# Minibinder design against magnesium-dependent phosphatase-1

Target, magnesium-dependent phosphatase-1 from Pelagomonadales (possibly a single domain): MPRGLAIFDFDCTLTKFHVWGRFRKAPLPEVLIDADTFVDLPAFKAFVQKARSNDLEVAIATFGRRDVVNKALEFALGERHDITISTPADHVDPRYDFPNPMEDEPPRCAEGSDILGDKNAQIAALCERFGVSVEDASLADDDPNNVQKAVDSGIGYVEHAVRGADAACLERILRHFGAA

Starting binder: HLSDEDRERALERFRRYLRRLPLSPRVREFLENFGRYHFRKAGDYSPEELEDLREYFEELAESFRRR

The two are predicted to dock like this:
Amino acid sequence: MPRGLAIFDFDCTLTKFHVWGRFRKAPLPEVLIDADTFVDLPAFKAFVQKARSNDLEVAIATFGRRDVVNKALEFALGERHDITISTPADHVDPRYDFPNPMEDEPPRCAEGSDILGDKNAQIAALCERFGVSVEDASLADDDPNNVQKAVDSGIGYVEHAVRGADAACLERILRHFGAA
Amino acid sequence: HLSDEDRERALERFRRYLRRLPLSPRVREFLENFGRYHFRKAGDYSPEELEDLREYFEELAESFRRR
């Protein structure tokens, strides 16, 4: 049984800037990812390595594009990074269009899903997937609304990543799970 | 630099636009959450880029009109 599940927002949490906004109209090859895209790339890489060594699962809950987040994770961790990414497209009702003309990946939508842009619903689905209760999950997110909703819903540990998931933030998450 | 007030003004214009559309409650909640999230991250945008973002969200909202 995993020790827990560490969940991260992507834009302005793992990254220094609003990647979605900058590249929202760009085809994937034109999306520019480098070390400066990340708040602290070496600290994030070390975090993932330590998490895996301690049976702590890592996932992304984002309002961004899956293909862009995947490109960034491939840059940071390699093509076989094995990080699960949750997006609103996973939960969109198929009766509605969800236009993203620059995204290659077709929308995934569970019939009758209540999840439309609700980070807590993405977190709950991730917890179910990994067999982890929400009390054994963490969220790091720079958005104060997402942070407050996560706290109110009983997510086990919530980091309001005002300056992003920097080394100090990542270390606190590891300490919470006893994986430092 | 755009100020926090500029971004909040753009978000309020988007919210006003949404109130005029025939959207289901779930779609309206999604668009409000999705828009609020992304508008508030647009701190390094030029005024032109912020206007482009607003137009994008209006087009997105139109794509969710009830059929």

All structures and binding outcomes here are computed predictions, not measurements.

## Helix 2 and the preceding loop

The first mutant changes binder Arg40 to Phe, replacing a side chain that only grazes target Asn145. Predicted affinity increases greatly, and the mutant becomes the incumbent, the design on which further substitutions are made. The new ring lies against target Asp142, Asp143 and Pro144. Elsewhere, binder Tyr56 gains contact with target Lys25, and binder Tyr37 loses target Asp143. Although this target loop is acidic, a rigid ring probably covers its surface better than a flexible, positively charged chain.

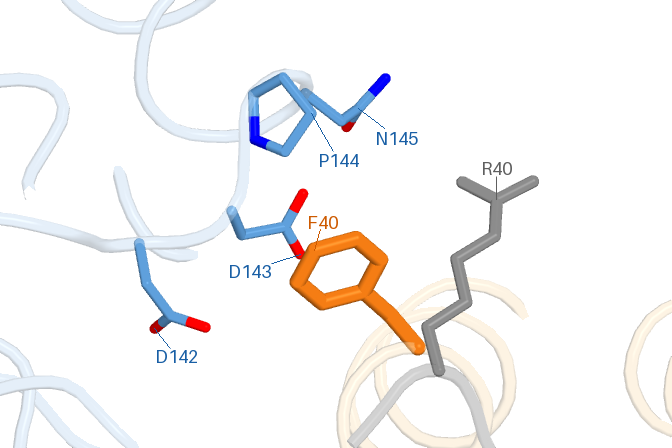
Binder Arg40 (gray) to Phe (orange), with target Asp142, Asp143, Pro144 and Asn145 in blue. Here and below, any dashes link polar atoms that lie close in one sampled model; the text follows the consensus of the predictions, so the two can differ.

Binder Phe30 to Ile replaces a ring that rests against target Pro88, Phe98, Ile115 and Gly117. The calculation strongly disfavors it, so Phe30 stays. Isoleucine reaches only target Leu116, and binder Phe64 also parts from target Phe98. The shorter, branched side chain seems unable to span this largely nonpolar patch.

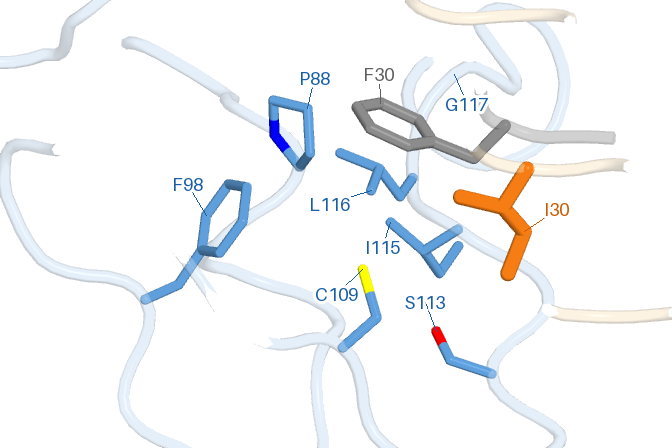
Binder Phe30 to Ile, with target Pro88, Phe98, Ile115, Leu116 and Gly117.

Binder Phe34 to Leu alters a residue in contact with target Trp20 and Phe63. The substitution is expected to reduce affinity and is dropped. Leucine keeps Phe63 but loses Trp20, the binder shifts, and its Phe30 separates from target Ile115 and Gly117. A broad ring may be needed to meet both target aromatics at once.

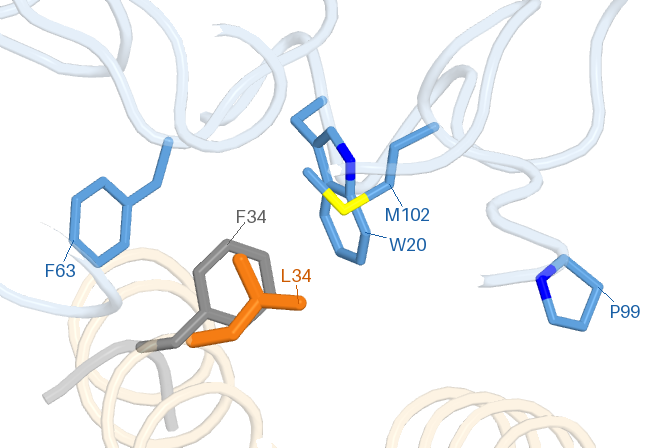
Binder Phe34 to Leu, with target Trp20, Phe63, Pro99 and Met102.

In the loop before helix 2, binder Ser24 to His changes a residue with no consistent target contact. Predicted affinity is essentially unchanged, and the incumbent stands. Histidine just brushes target Glu105, while the binder moves and its Phe30 loses target Phe98. So light a contact at the rim probably adds little.

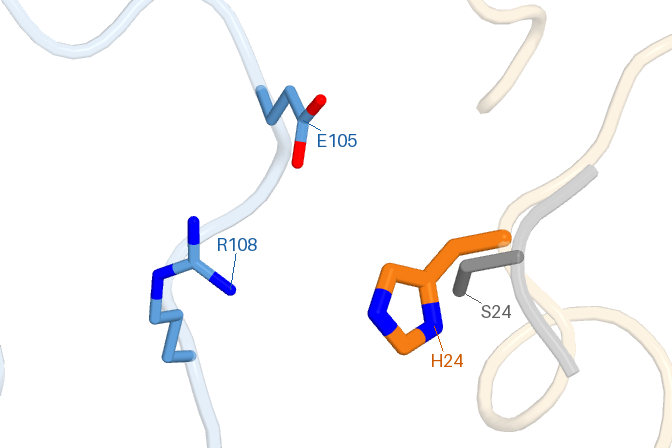
Binder Ser24 to His, with target Glu105 and Arg108 and the old binder superimposed on the new pose.

Binder Lys41 to Glu reverses the charge of a residue that forms salt bridges with target Asp9 and Asp142. The lysine also hydrogen-bonds to the backbone of target Asp11 and lies against that residue, Cys12 and His18. The change is predicted to destabilize the complex severely, and Lys41 is kept. The mutant cannot be placed reliably, so its contacts are unknown. Lost salt bridges and repulsion among carboxylates are the likely causes.

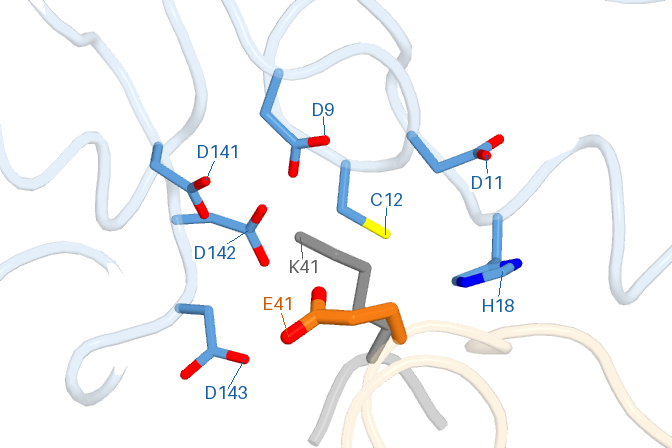
Binder Lys41 to Glu, with target Asp9, Asp11, Cys12, His18 and Asp142.

## Aromatic patches and the acidic pocket

On helix 3, binder Phe64 to Tyr adds a hydroxyl to a ring that touches target Phe98 and Pro107. The calculation shows no real preference, so Phe64 remains. Tyrosine meets target Pro101 instead, and binder Phe30 loses target Phe98. This edge of the interface appears to tolerate alternative packing arrangements.

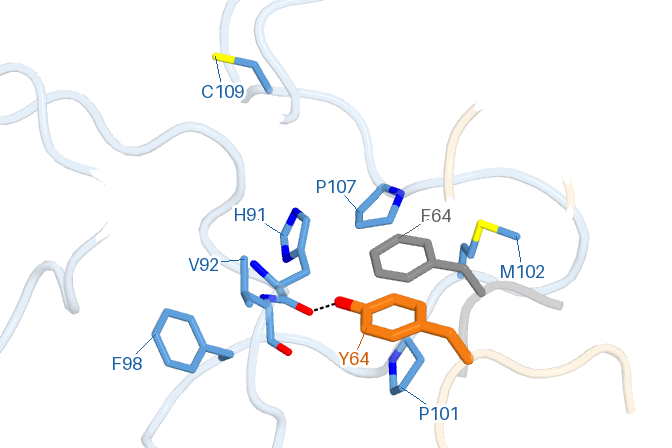
Binder Phe64 to Tyr, with target Phe98, Pro101 and Pro107.

Binder Phe34 to His puts a smaller, polar ring at the position contacting target Trp20 and Phe63. The modelled interface deteriorates sharply, and the mutant is discarded. Like leucine, histidine retains only Phe63. Binder Phe30 also loses target Pro88, and binder Asn33 loses its hydrogen bond to the backbone of target Gly117. Together, the two substitutions suggest that this site needs both the size and the nonpolar face of phenylalanine.

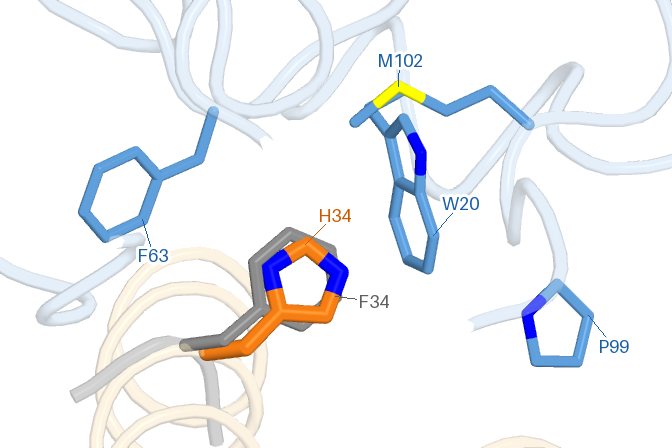
Binder Phe34 to His, with target Trp20, Phe63, Pro99 and Met102.

Binder Lys41 to Tyr exchanges the salt-bridge partner of target Asp9 and Asp142 for a neutral aromatic residue. Predicted affinity decreases steeply, leaving the incumbent in place. Again, no dependable binding geometry emerges. Since tyrosine carries no negative charge, repulsion cannot explain both results, and the pocket probably depends on the slender, positively charged lysine.

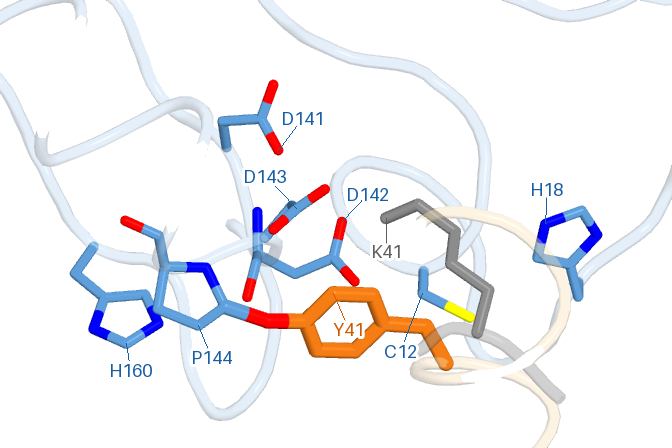
Binder Lys41 to Tyr, with target Cys12, His18, Asp141, Asp142 and Asp143.

Binder Leu53 to Ile moves the branch point of a side chain nestled against target Trp20 and Arg24. This is expected to reduce affinity greatly, so Leu53 is retained. Isoleucine touches the same residues. Binder Tyr45 gains contact with target Gly21 and a hydrogen bond to the backbone of target Arg22, while binder Phe30 loses target Gly117 and binder Tyr56 loses target Arg24. These mixed changes do not explain so large an effect, though branching next to the backbone may suit the helix poorly.

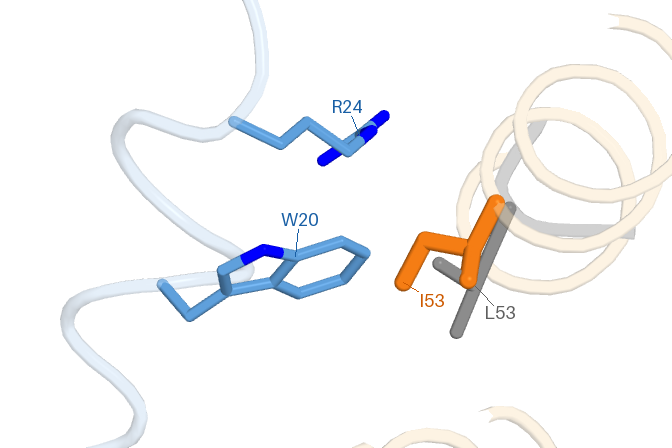
Binder Leu53 to Ile, with target Trp20 and Arg24.

Binder Asn33 to Glu lengthens and charges a side chain that hydrogen-bonds to the backbone of target Gly117. The modelled interface improves, and Glu33 joins Phe40 in the new incumbent. Glutamate lies against target Phe63 and Gly117 and forms a salt bridge with target Lys149. The added packing, the complementary charge or both may outweigh the lost hydrogen bond.

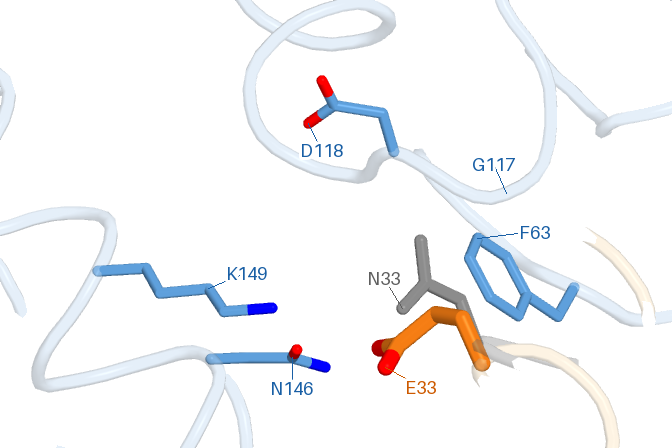
Binder Asn33 to Glu, with target Phe63, Gly117 and Lys149.

## Helix 3 and the adjoining loop

Binder Ser63 to Arg places a long cation where serine has no lasting contact with the target. Predicted affinity holds about level, and the substitution is not adopted. Arginine only skims target Pro107, and the salt bridge between binder Glu33 and target Lys149 disappears. This hints that the bridge is not the whole benefit of Glu33.

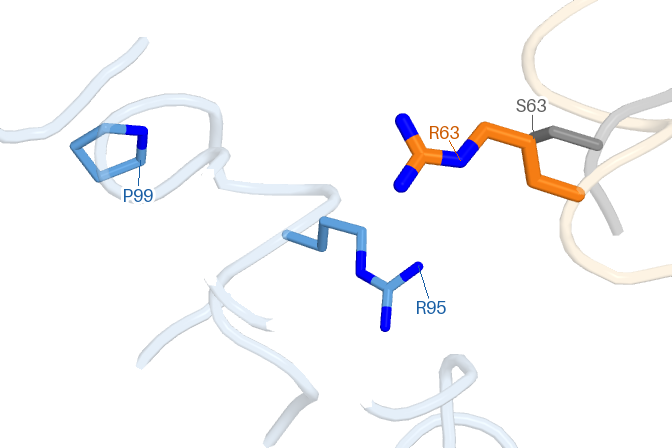
Binder Ser63 to Arg, with target Arg95 and Pro99.

Binder Phe57 to Tyr adds a hydroxyl to a ring that leans on target Trp20. The mutant is heavily disfavored by the calculation, and Phe57 stays. Tyrosine holds no persistent target contact, although binder Ser63 now reaches target Pro106. The hydroxyl may be hard to accommodate in nonpolar surroundings, displacing the ring from the tryptophan.

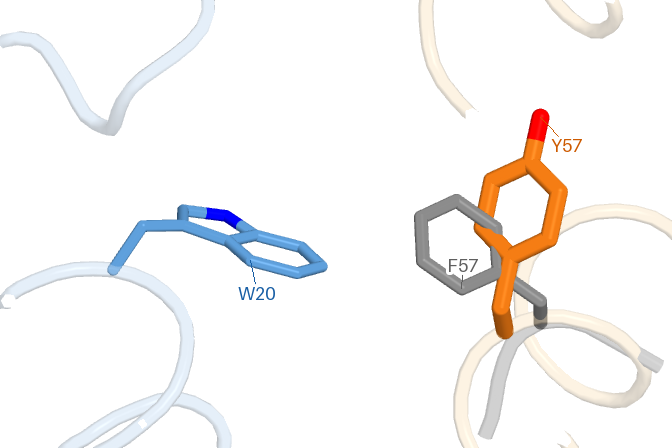
Binder Phe57 to Tyr, with target Trp20.

In the binder's tail, Arg66 to Ile removes a charge that has no regular partner on the target. The predicted stability of the complex is about the same, so the incumbent is kept. Isoleucine also fails to engage the target, presumably because the position lies outside the interface.

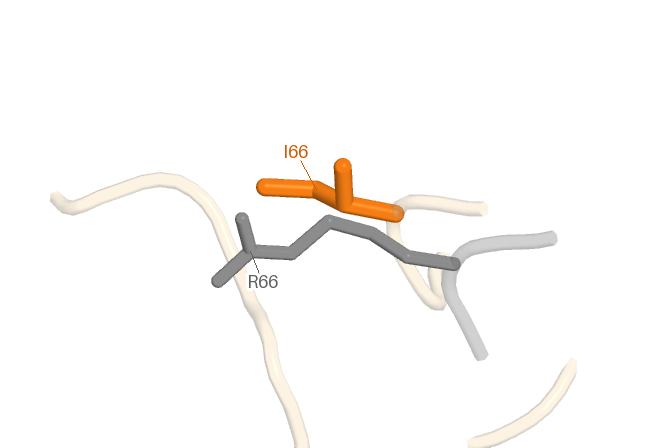
Binder Arg66 to Ile, with no target residue near enough to draw.

Binder Arg65 to Val shortens the neighboring side chain, which likewise lacks sustained target contact. The modelled interface neither improves nor deteriorates appreciably, and Arg65 remains. Valine finds no partner either, suggesting that this position contributes little to recognition.

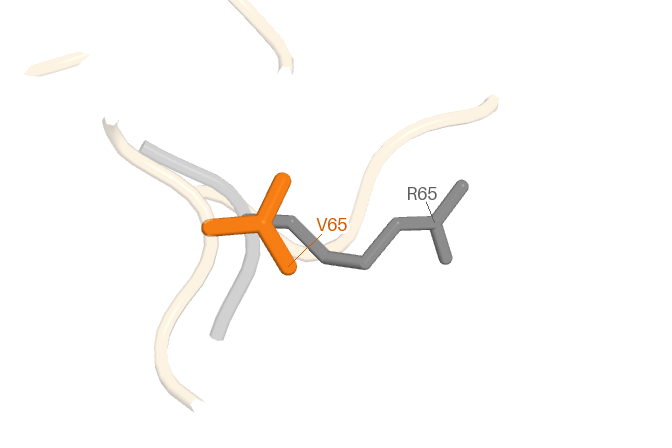
Binder Arg65 to Val, with no target residue within drawing range.

Binder Tyr56 to Phe removes the hydroxyl from a ring touching target Trp20, Arg24, Lys25 and Pro101. Little change in affinity is expected, and Tyr56 is retained. Phenylalanine keeps all these partners except Pro101, so the ring probably does most of the work.

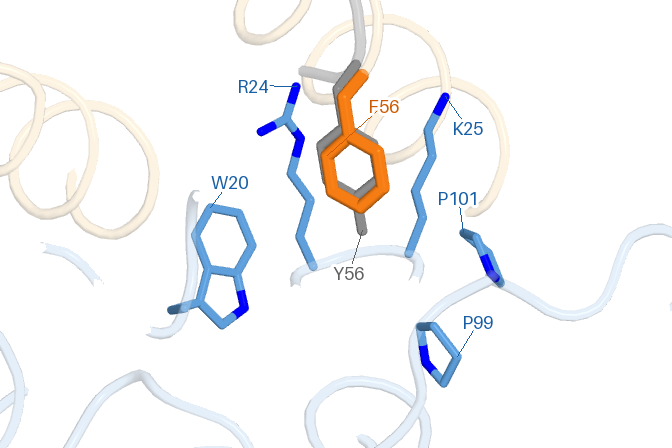
Binder Tyr56 to Phe, with target Trp20, Arg24, Lys25, Pro99 and Pro101.

## The whole interface

The best design combines Arg40 to Phe with Asn33 to Glu. Its interface is modelled with confidence, and its predicted affinity is far higher than that of the starting binder.

Final binder: HLSDEDRERALERFRRYLRRLPLSPRVREFLEEFGRYHFFKAGDYSPEELEDLREYFEELAESFRRR

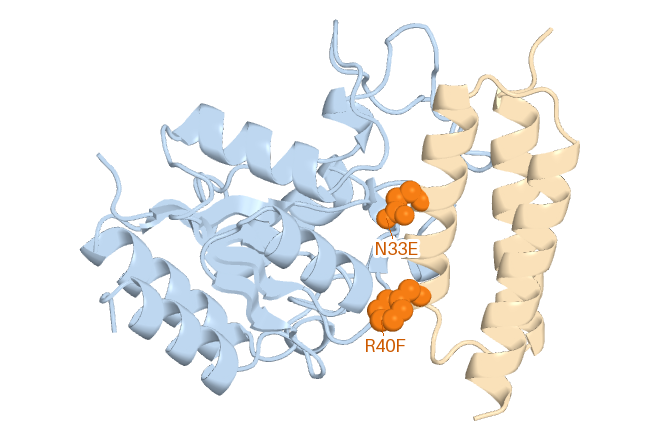
The final complex, with the target in pale blue, the binder in pale orange, and binder Phe40 and Glu33 as orange spheres.

The predictions favor a binder that holds Lys41 in the acidic pocket formed by target Asp9, Asp11 and Asp142, and surrounds target Trp20 with closely fitting nonpolar side chains: binder Phe34, Leu53 and Phe57. They also favor phenylalanine at binder position 30, against target Pro88 and Gly117, and at position 40, against target Asp142 to Pro144. Glutamate suits binder position 33, near target Phe63 and Lys149. Binder Arg36, Tyr37 and His38 add polar contacts with target Asp143, Asp9 and His18, respectively, but their importance is untested.

The calculations argue against acidic or neutral aromatic replacements for binder Lys41, smaller side chains at 30 and 34, isoleucine at 53 and a hydroxyl on the ring at 57. They are largely indifferent to the substitutions tried at binder positions 24, 56 and 63 to 66.